Researcher: The target is an HTH LytTR-type domain-containing protein from Dialister, possibly just one domain of it: MPLSGIAPYIRGEAATFIPNSSFAQEIVLISTEKSDRSLFYTTSGIIESKMTLRDIESLLFPLGFFRTHKGYIVNLSMIQEIQNQDNGTLLLTLAHYPREKVPVSRHYIKDFKNTLHLV

The starting binder is a nanobody, numbered sequentially along its chain: QVQLVESGGGLVQAGGSLRLSCTASGYTIDDAILAWYRQAPGKERELVAAITSDGITMYADSVKGRFTISRDNTKNTVSLQMDSLKPEDTAVYYCNAFDLDLPRRQVLNFWGQGTQVTVSS

The predicted pose of the binder on its target:
């Protein structure tokens, strides 16, 4: 892990943001892109919930989670790689689910970069 | 079997105080994120305050500095101290507990029935 404690994009190491409750460390991302319900992608498998992403975002944001897209919330500590896209957006690779590429859409990108202290 | 029961609501004059309490039964709150939400007539339910198992708190901007959330795991209880109440705080207040049961692969999201708070001018 880098000494900055931040997972700078491109280095391939996840930042360690302040972990908080034990169950939050098990959540990698939350998505509505494959279901009418919110799917919690955890280290132990995928769990569905009737909670909306809006409600989940409100509760988990102080625990190091960030909404990157209308259909995605990510655990910032699980980011392994950040790729610039030609259209000015970002694509995230996460621990435990490397095949689930998560976009950072234009709406969220300024706040995302500020949160991670990226330039 | 799981119940969250709120108490402490009522009618109070502006500038007054109330303390809401929520006690869980059939579920141990120790690992949960505990929250208070409110819903005024004709409005969407909004988060008022939350407290993590580690004691990290957050508040809506509209209540910051006036409301204080706390938890007592030994009594299985979460509380909301509401000071300097305003008519705009009039709403039904709901207790919420959020957790994961990873062995059973379940999201736990429990709600109380709500308690009315009415602040008169």
């Amino acid at each position: 892990m880098p000494l900055s404690g931040i997972a700078p994009y491109i280095r391939g190491e996840a930042a360690t943001f302040i972990p908080n409750s034990s169950f939050a460390q098990e959540i990698v991302l939350i998505s509505t892109e494959k279901s009418d319900r919110s799917l919690f992608y955890t280290t132990s498998g995928i769990i569905e919930s009737k909670m909306t992403l809006r409600d989940i975002e409100s509760l988990l944001f102080p625990l190091g989670f960030f909404r990157t897209h209308k259909g995605y919330i990510v655990n910032l500590s699980m980011i392994q790689e950040i790729q610039n896209q030609d259209n000015g957006t970002l694509l995230l690779t996460l621990a435990h689910y490397p095949r689930e590429k998560v976009p950072v859409s234009r709406h969220y990108i300024k706040d995302f970069k500020n949160t991670l202290h990226l330039v | 079997q799981v119940q969250l029961v709120e108490s402490g609501g009522g009618l109070v004059q502006a500038g007054g105080s109330l303390r809401l309490s929520c006690t869980a039964s059939g579920y141990t709150i120790d690992d949960a994120i505990l929250a208070w939400y409110r819903q005024a007539p004709g409005k969407e339910r909004e988060l008022v305050a939350a407290i993590t198992s580690d004691g990290i708190t957050m508040y809506a901007d509209s209540v910051k500095g006036r409301f204080t959330i706390s938890r007592d795991n030994t009594k299985n209880t979460v509380s909301l101290q509401m000071d300097s109440l305003k008519p705009e705080d009039t709403a039904v207040y709901y207790c919420n507990a959020f957790d994961l049961d990873l062995p059973r692969r379940q999201v736990l999201n429990f709600w109380g029935q709500g308690t009315q708070v009415t602040v008169s001018s």

What does the site look like?

Modeller: It has a hydrophobic patch formed by target F23, I27, F40, I47, M51, L59, L60 and L63, with polar residues around it. The binder's CDR3 covers much of this through F98, L100 and V107. CDR2 lies by target N20, S21, P62 and L63, and framework E44 forms a salt bridge with target R54. All structures and binding changes here are computed predictions, not observations. Each mutant is compared with the template, meaning the best design so far.

Researcher: What does D54Y do in CDR2?

Modeller: Predicted affinity is lower. Binder D54 touches target N20 and hydrogen-bonds to the backbone of S21, whereas the mutant has no reliable bound structure. A bulky ring probably suits this polar edge less than a small carboxylate.

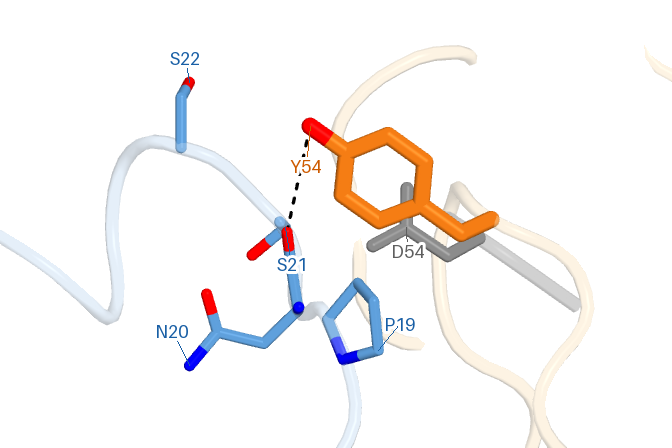
D54Y beside target N20 and S21, with the old side chain gray, the new one orange and target residues blue. Throughout, dashed lines are the polar contacts of just the one model drawn; the description keeps to bonds found in a majority of the models.

Researcher: And V107F in CDR3?

Modeller: It is expected to reduce affinity sharply. The valine rests against target F40, I47 and S49. With phenylalanine the binder cannot be placed with confidence, perhaps because the ring needs more room than that strand surface offers.

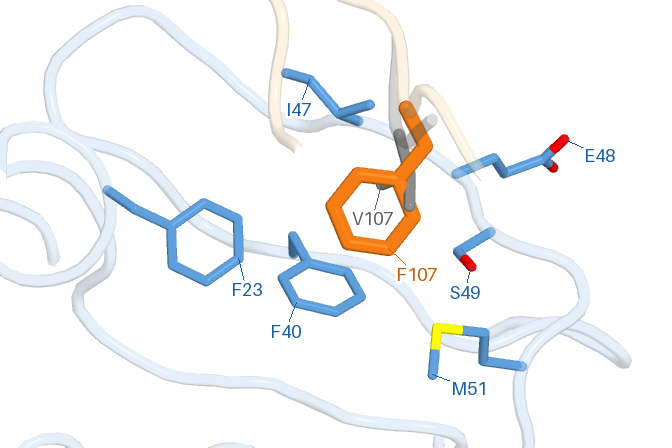
V107F with target F40, I47 and S49.

Researcher: How about L100K?

Modeller: Predicted affinity is much lower. Binder L100 lies against target F23 and I27, and the mutant's binding mode is uncertain. Burying lysine's charge among such oily side chains is likely to be costly.

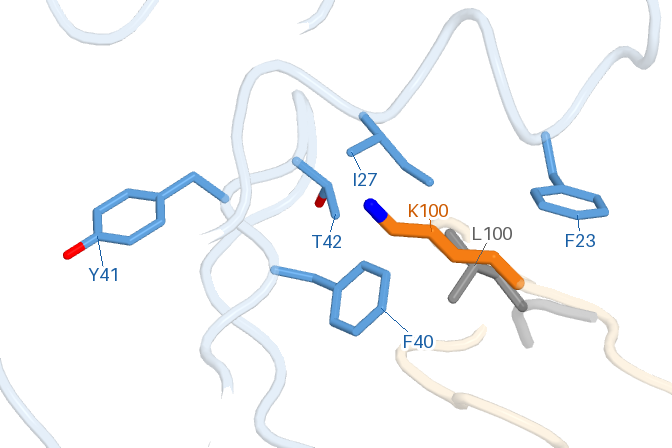
L100K laid onto the earlier design's pose, with target F23, I27 and F40.

Researcher: What happens with V107N?

Modeller: This is expected to reduce affinity greatly, and no dependable pose emerges. Asparagine is close to valine in size, so its polar amide may be the problem beside target F40 and I47.

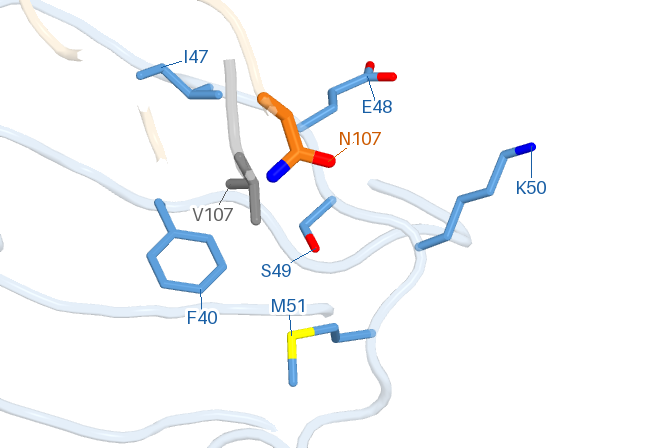
V107N with target F40, I47 and S49.

Researcher: Suppose I56S, D99N and L100D come together.

Modeller: Predicted affinity is far lower, with no trustworthy pose. In the template, I56 has no consistent target contact, D99 only grazes target F23, and L100 meets F23 and I27. A charge at 100 is a plausible cause, given L100K, but the changes cannot be separated.

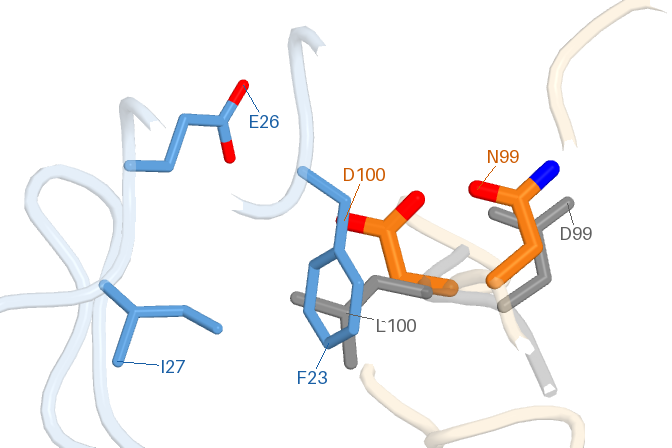
L100D and D99N with target F23, E26 and I27.

Researcher: What about N109F?

Modeller: It is expected to enhance affinity greatly, and this mutant becomes the template. Both residues contact target M51, so the partner stays the same. An aromatic face probably fits methionine's nonpolar, sulfur-containing side chain better than an amide does.

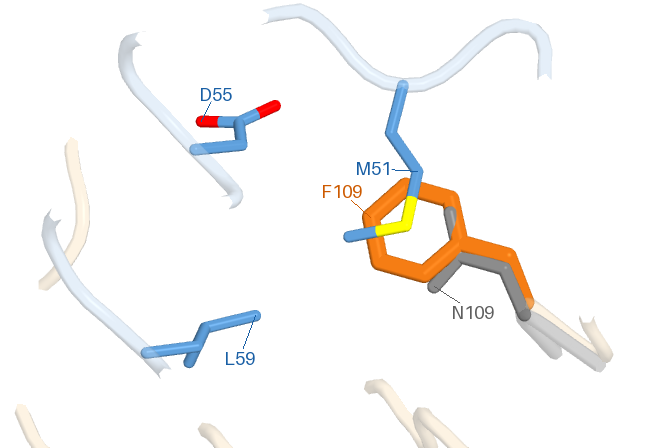
N109F with target M51, D55 and L59.

Researcher: On that template, what does I56R do?

Modeller: Predicted affinity is much lower. Binder I56 touches target P19 in this template. Arginine instead hydrogen-bonds to the backbone of target P62, while binder D99 gains contact with target F23. These contacts don't explain so large a loss, and a new hydrogen bond evidently guarantees nothing.

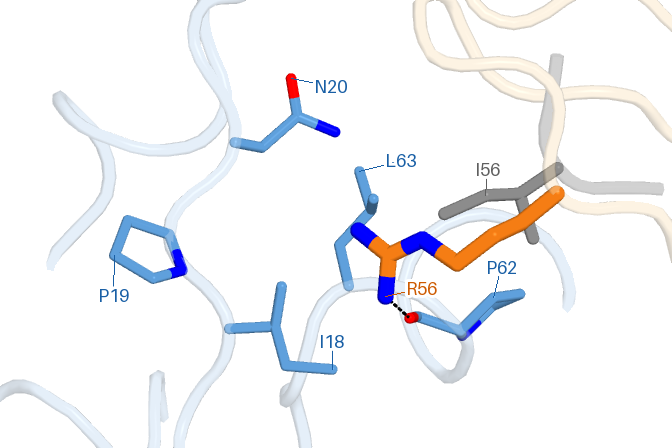
I56R with target P19, P62 and L63.

Researcher: And F98Y, L100G and R105I combined?

Modeller: Together they are expected to reduce affinity severely, leaving the pose unresolved. Binder F98 sits among target F23, F40, M51, L59 and L60, where tyrosine would add a hydroxyl. Glycine removes the side chain that meets target F23 and I27, and isoleucine replaces an arginine bonded to the backbone of target S44. Any of these could contribute.

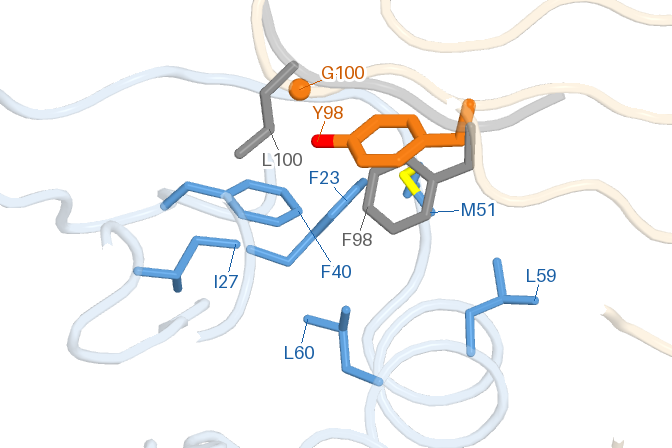
F98Y and L100G laid onto the earlier design's pose, with target F23, I27, F40 and M51.

Researcher: How does F109M fare?

Modeller: Predicted affinity is far lower. The phenylalanine lies against target M51, but the methionine mutant has no convincing pose. Being hydrophobic seems insufficient here, and the flat, rigid ring may matter.

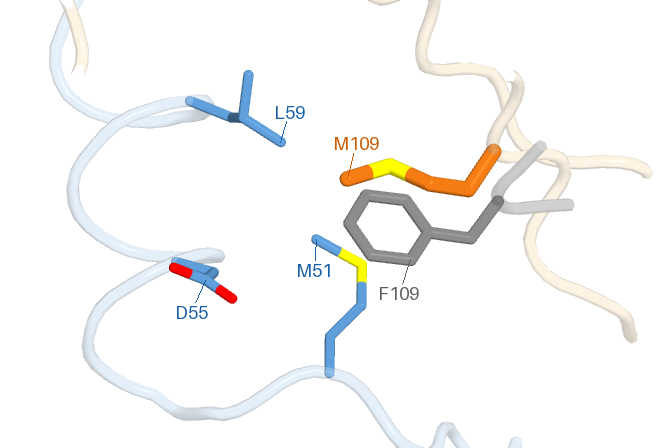
F109M with target M51, D55 and L59.

Researcher: What of T52S, S53G and D99S?

Modeller: The set is expected to enhance affinity and is carried into the template. Binder position 52 loosens its contact with target L63, 53 loses its faint touch on S21, and 99 still only brushes F23. Meanwhile, binder D54 gains contact with target S21, and I56 with L63. Smaller side chains may let CDR2 settle differently, though no single change can take the credit.

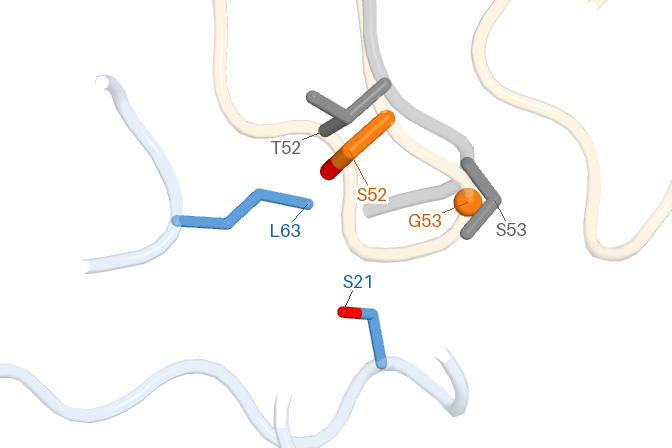
T52S and S53G with target S21 and L63.

Researcher: Now take I33Y, F98M and F109L.

Modeller: Predicted affinity is much lower, and the binder's placement is uncertain. I33, in CDR1, touches target F23, L59 and L63, where tyrosine might be crowded. The other changes remove the ring in the middle of the patch and the ring on target M51. The loss cannot be apportioned.

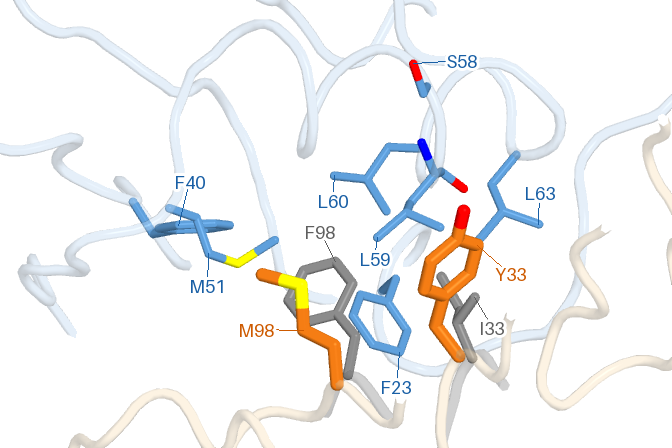
F98M and I33Y laid onto the earlier design's pose, with target F23, F40, L59 and L63.

Researcher: What does P103R do?

Modeller: Predicted affinity is higher, so it joins the template. Neither residue makes lasting contact with the target. Elsewhere, binder S99 settles against target F23 and L100 reaches F40, while D54 loses its contact and hydrogen bond with S21. Replacing proline may relax CDR3, so the benefit could be indirect.

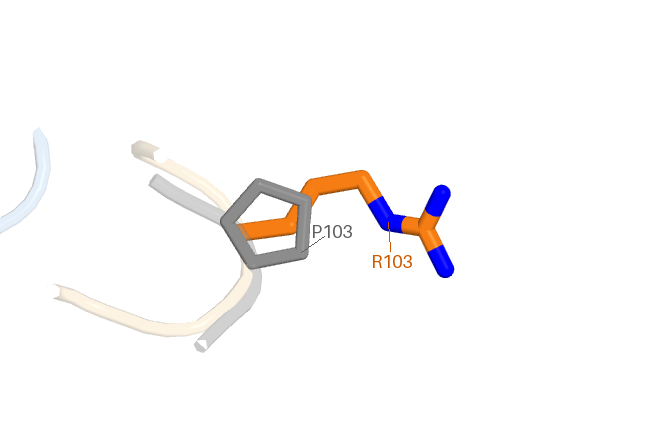
P103R, with no target residue close enough to be drawn.

Researcher: And V107I?

Modeller: That is expected to reduce affinity. In this template, valine touches target F40 and S49, and isoleucine adds I47. However, binder S99 loses contact with target F23, L100 with F40, and R105 with I47. Even one extra carbon may nudge the loop out of place.

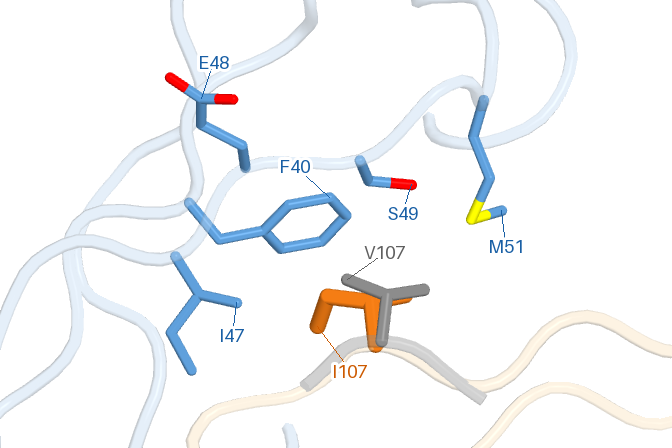
V107I with target F40, I47 and S49.

Researcher: What about F109D?

Modeller: Predicted affinity is far lower. Aspartate still touches target M51, and binder D54 regains S21, but L100 loses target F40 and R105 loses I47. A carboxylate is probably a poor partner for methionine, and nearby target D55 may repel it.

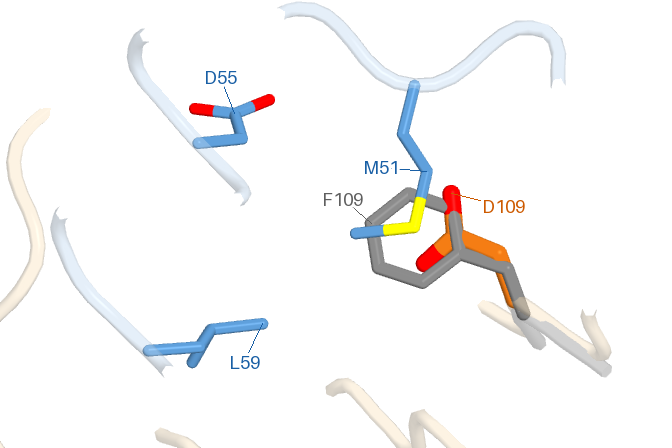
F109D with target M51, D55 and L59.

Researcher: How do G53R, F98Y and L100R do together?

Modeller: They are expected to reduce affinity drastically, with no credible pose. The template's G53 makes a backbone hydrogen bond to target S21, which a large side chain might disturb. The other changes bring a hydroxyl and a charge into the hydrophobic patch around target F23 and F40. Their individual effects remain unknown.

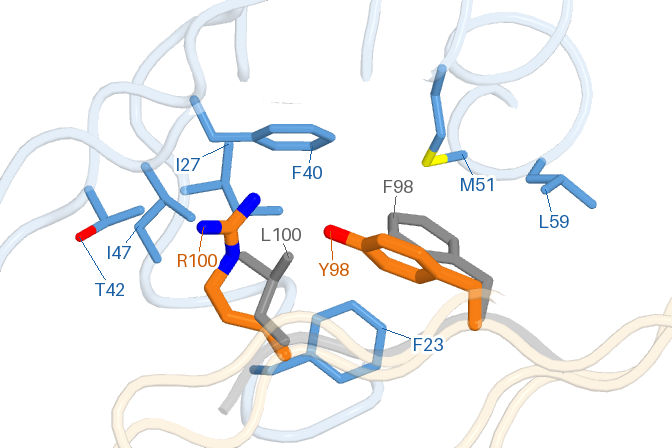
F98Y and L100R laid onto the earlier design's pose, with target F23, I27, F40 and M51.

Researcher: And F98W?

Modeller: Predicted affinity is much lower. Tryptophan keeps phenylalanine's partners, target F23, F40, M51, L59 and L60. Although binder D54 gains target S21, S99 loses F23 and L100 loses F40. The larger ring may displace its neighbours.

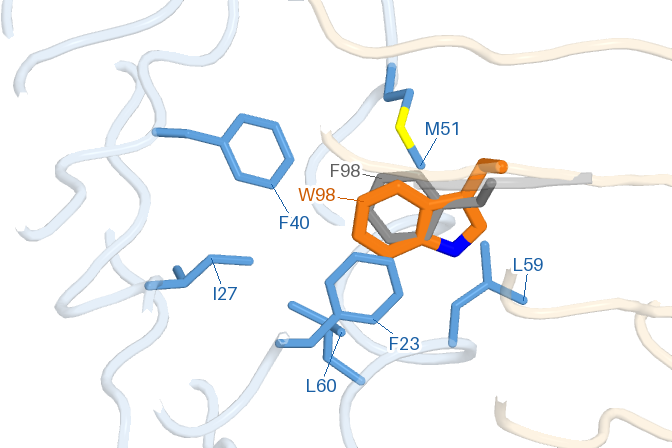
F98W with target F23, F40, M51, L59 and L60.

Researcher: Which design is best overall?

Modeller: The one carrying T52S, S53G, D99S, P103R and N109F. Its predicted affinity is much higher than the starting binder's, and its interface is modelled with confidence: QVQLVESGGGLVQAGGSLRLSCTASGYTIDDAILAWYRQAPGKERELVAAISGDGITMYADSVKGRFTISRDNTKNTVSLQMDSLKPEDTAVYYCNAFSLDLRRRQVLFFWGQGTQVTVSS

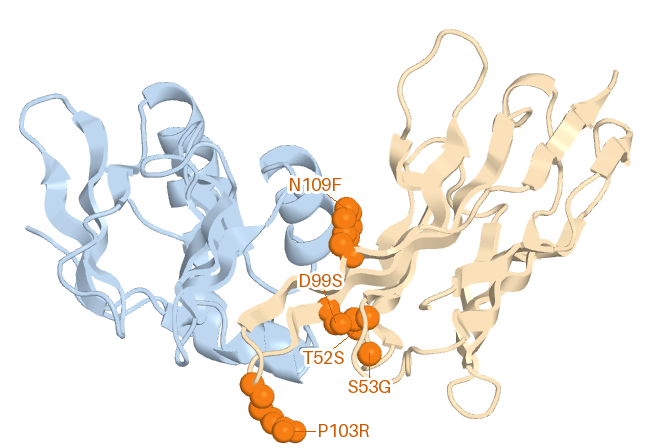
The final complex, with the target pale blue, the binder pale orange and side chains that differ from the start as orange spheres.

Researcher: So what does this target want from a binder?

Modeller: The predictions favor closely fitted nonpolar side chains in CDR3: phenylalanine at 98 in the central patch, leucine at 100 against target F23, I27 and F40, valine at 107 against F40 and S49, and phenylalanine at 109 on M51. They also favor small residues at 52, 53 and 99, as a set, and arginine over proline at 103. Around that core, the modelled interface has binder I33 and I56 on target L63, R105 bonded to the backbone of S44, and salt bridges from framework E44 and R45 to target R54 and D55, though most of these are not tested alone.

They disfavor charge at 100 or 109, methionine at 109, extra bulk at 98 or 107, a polar amide at 107, tyrosine at 54 and arginine at 56.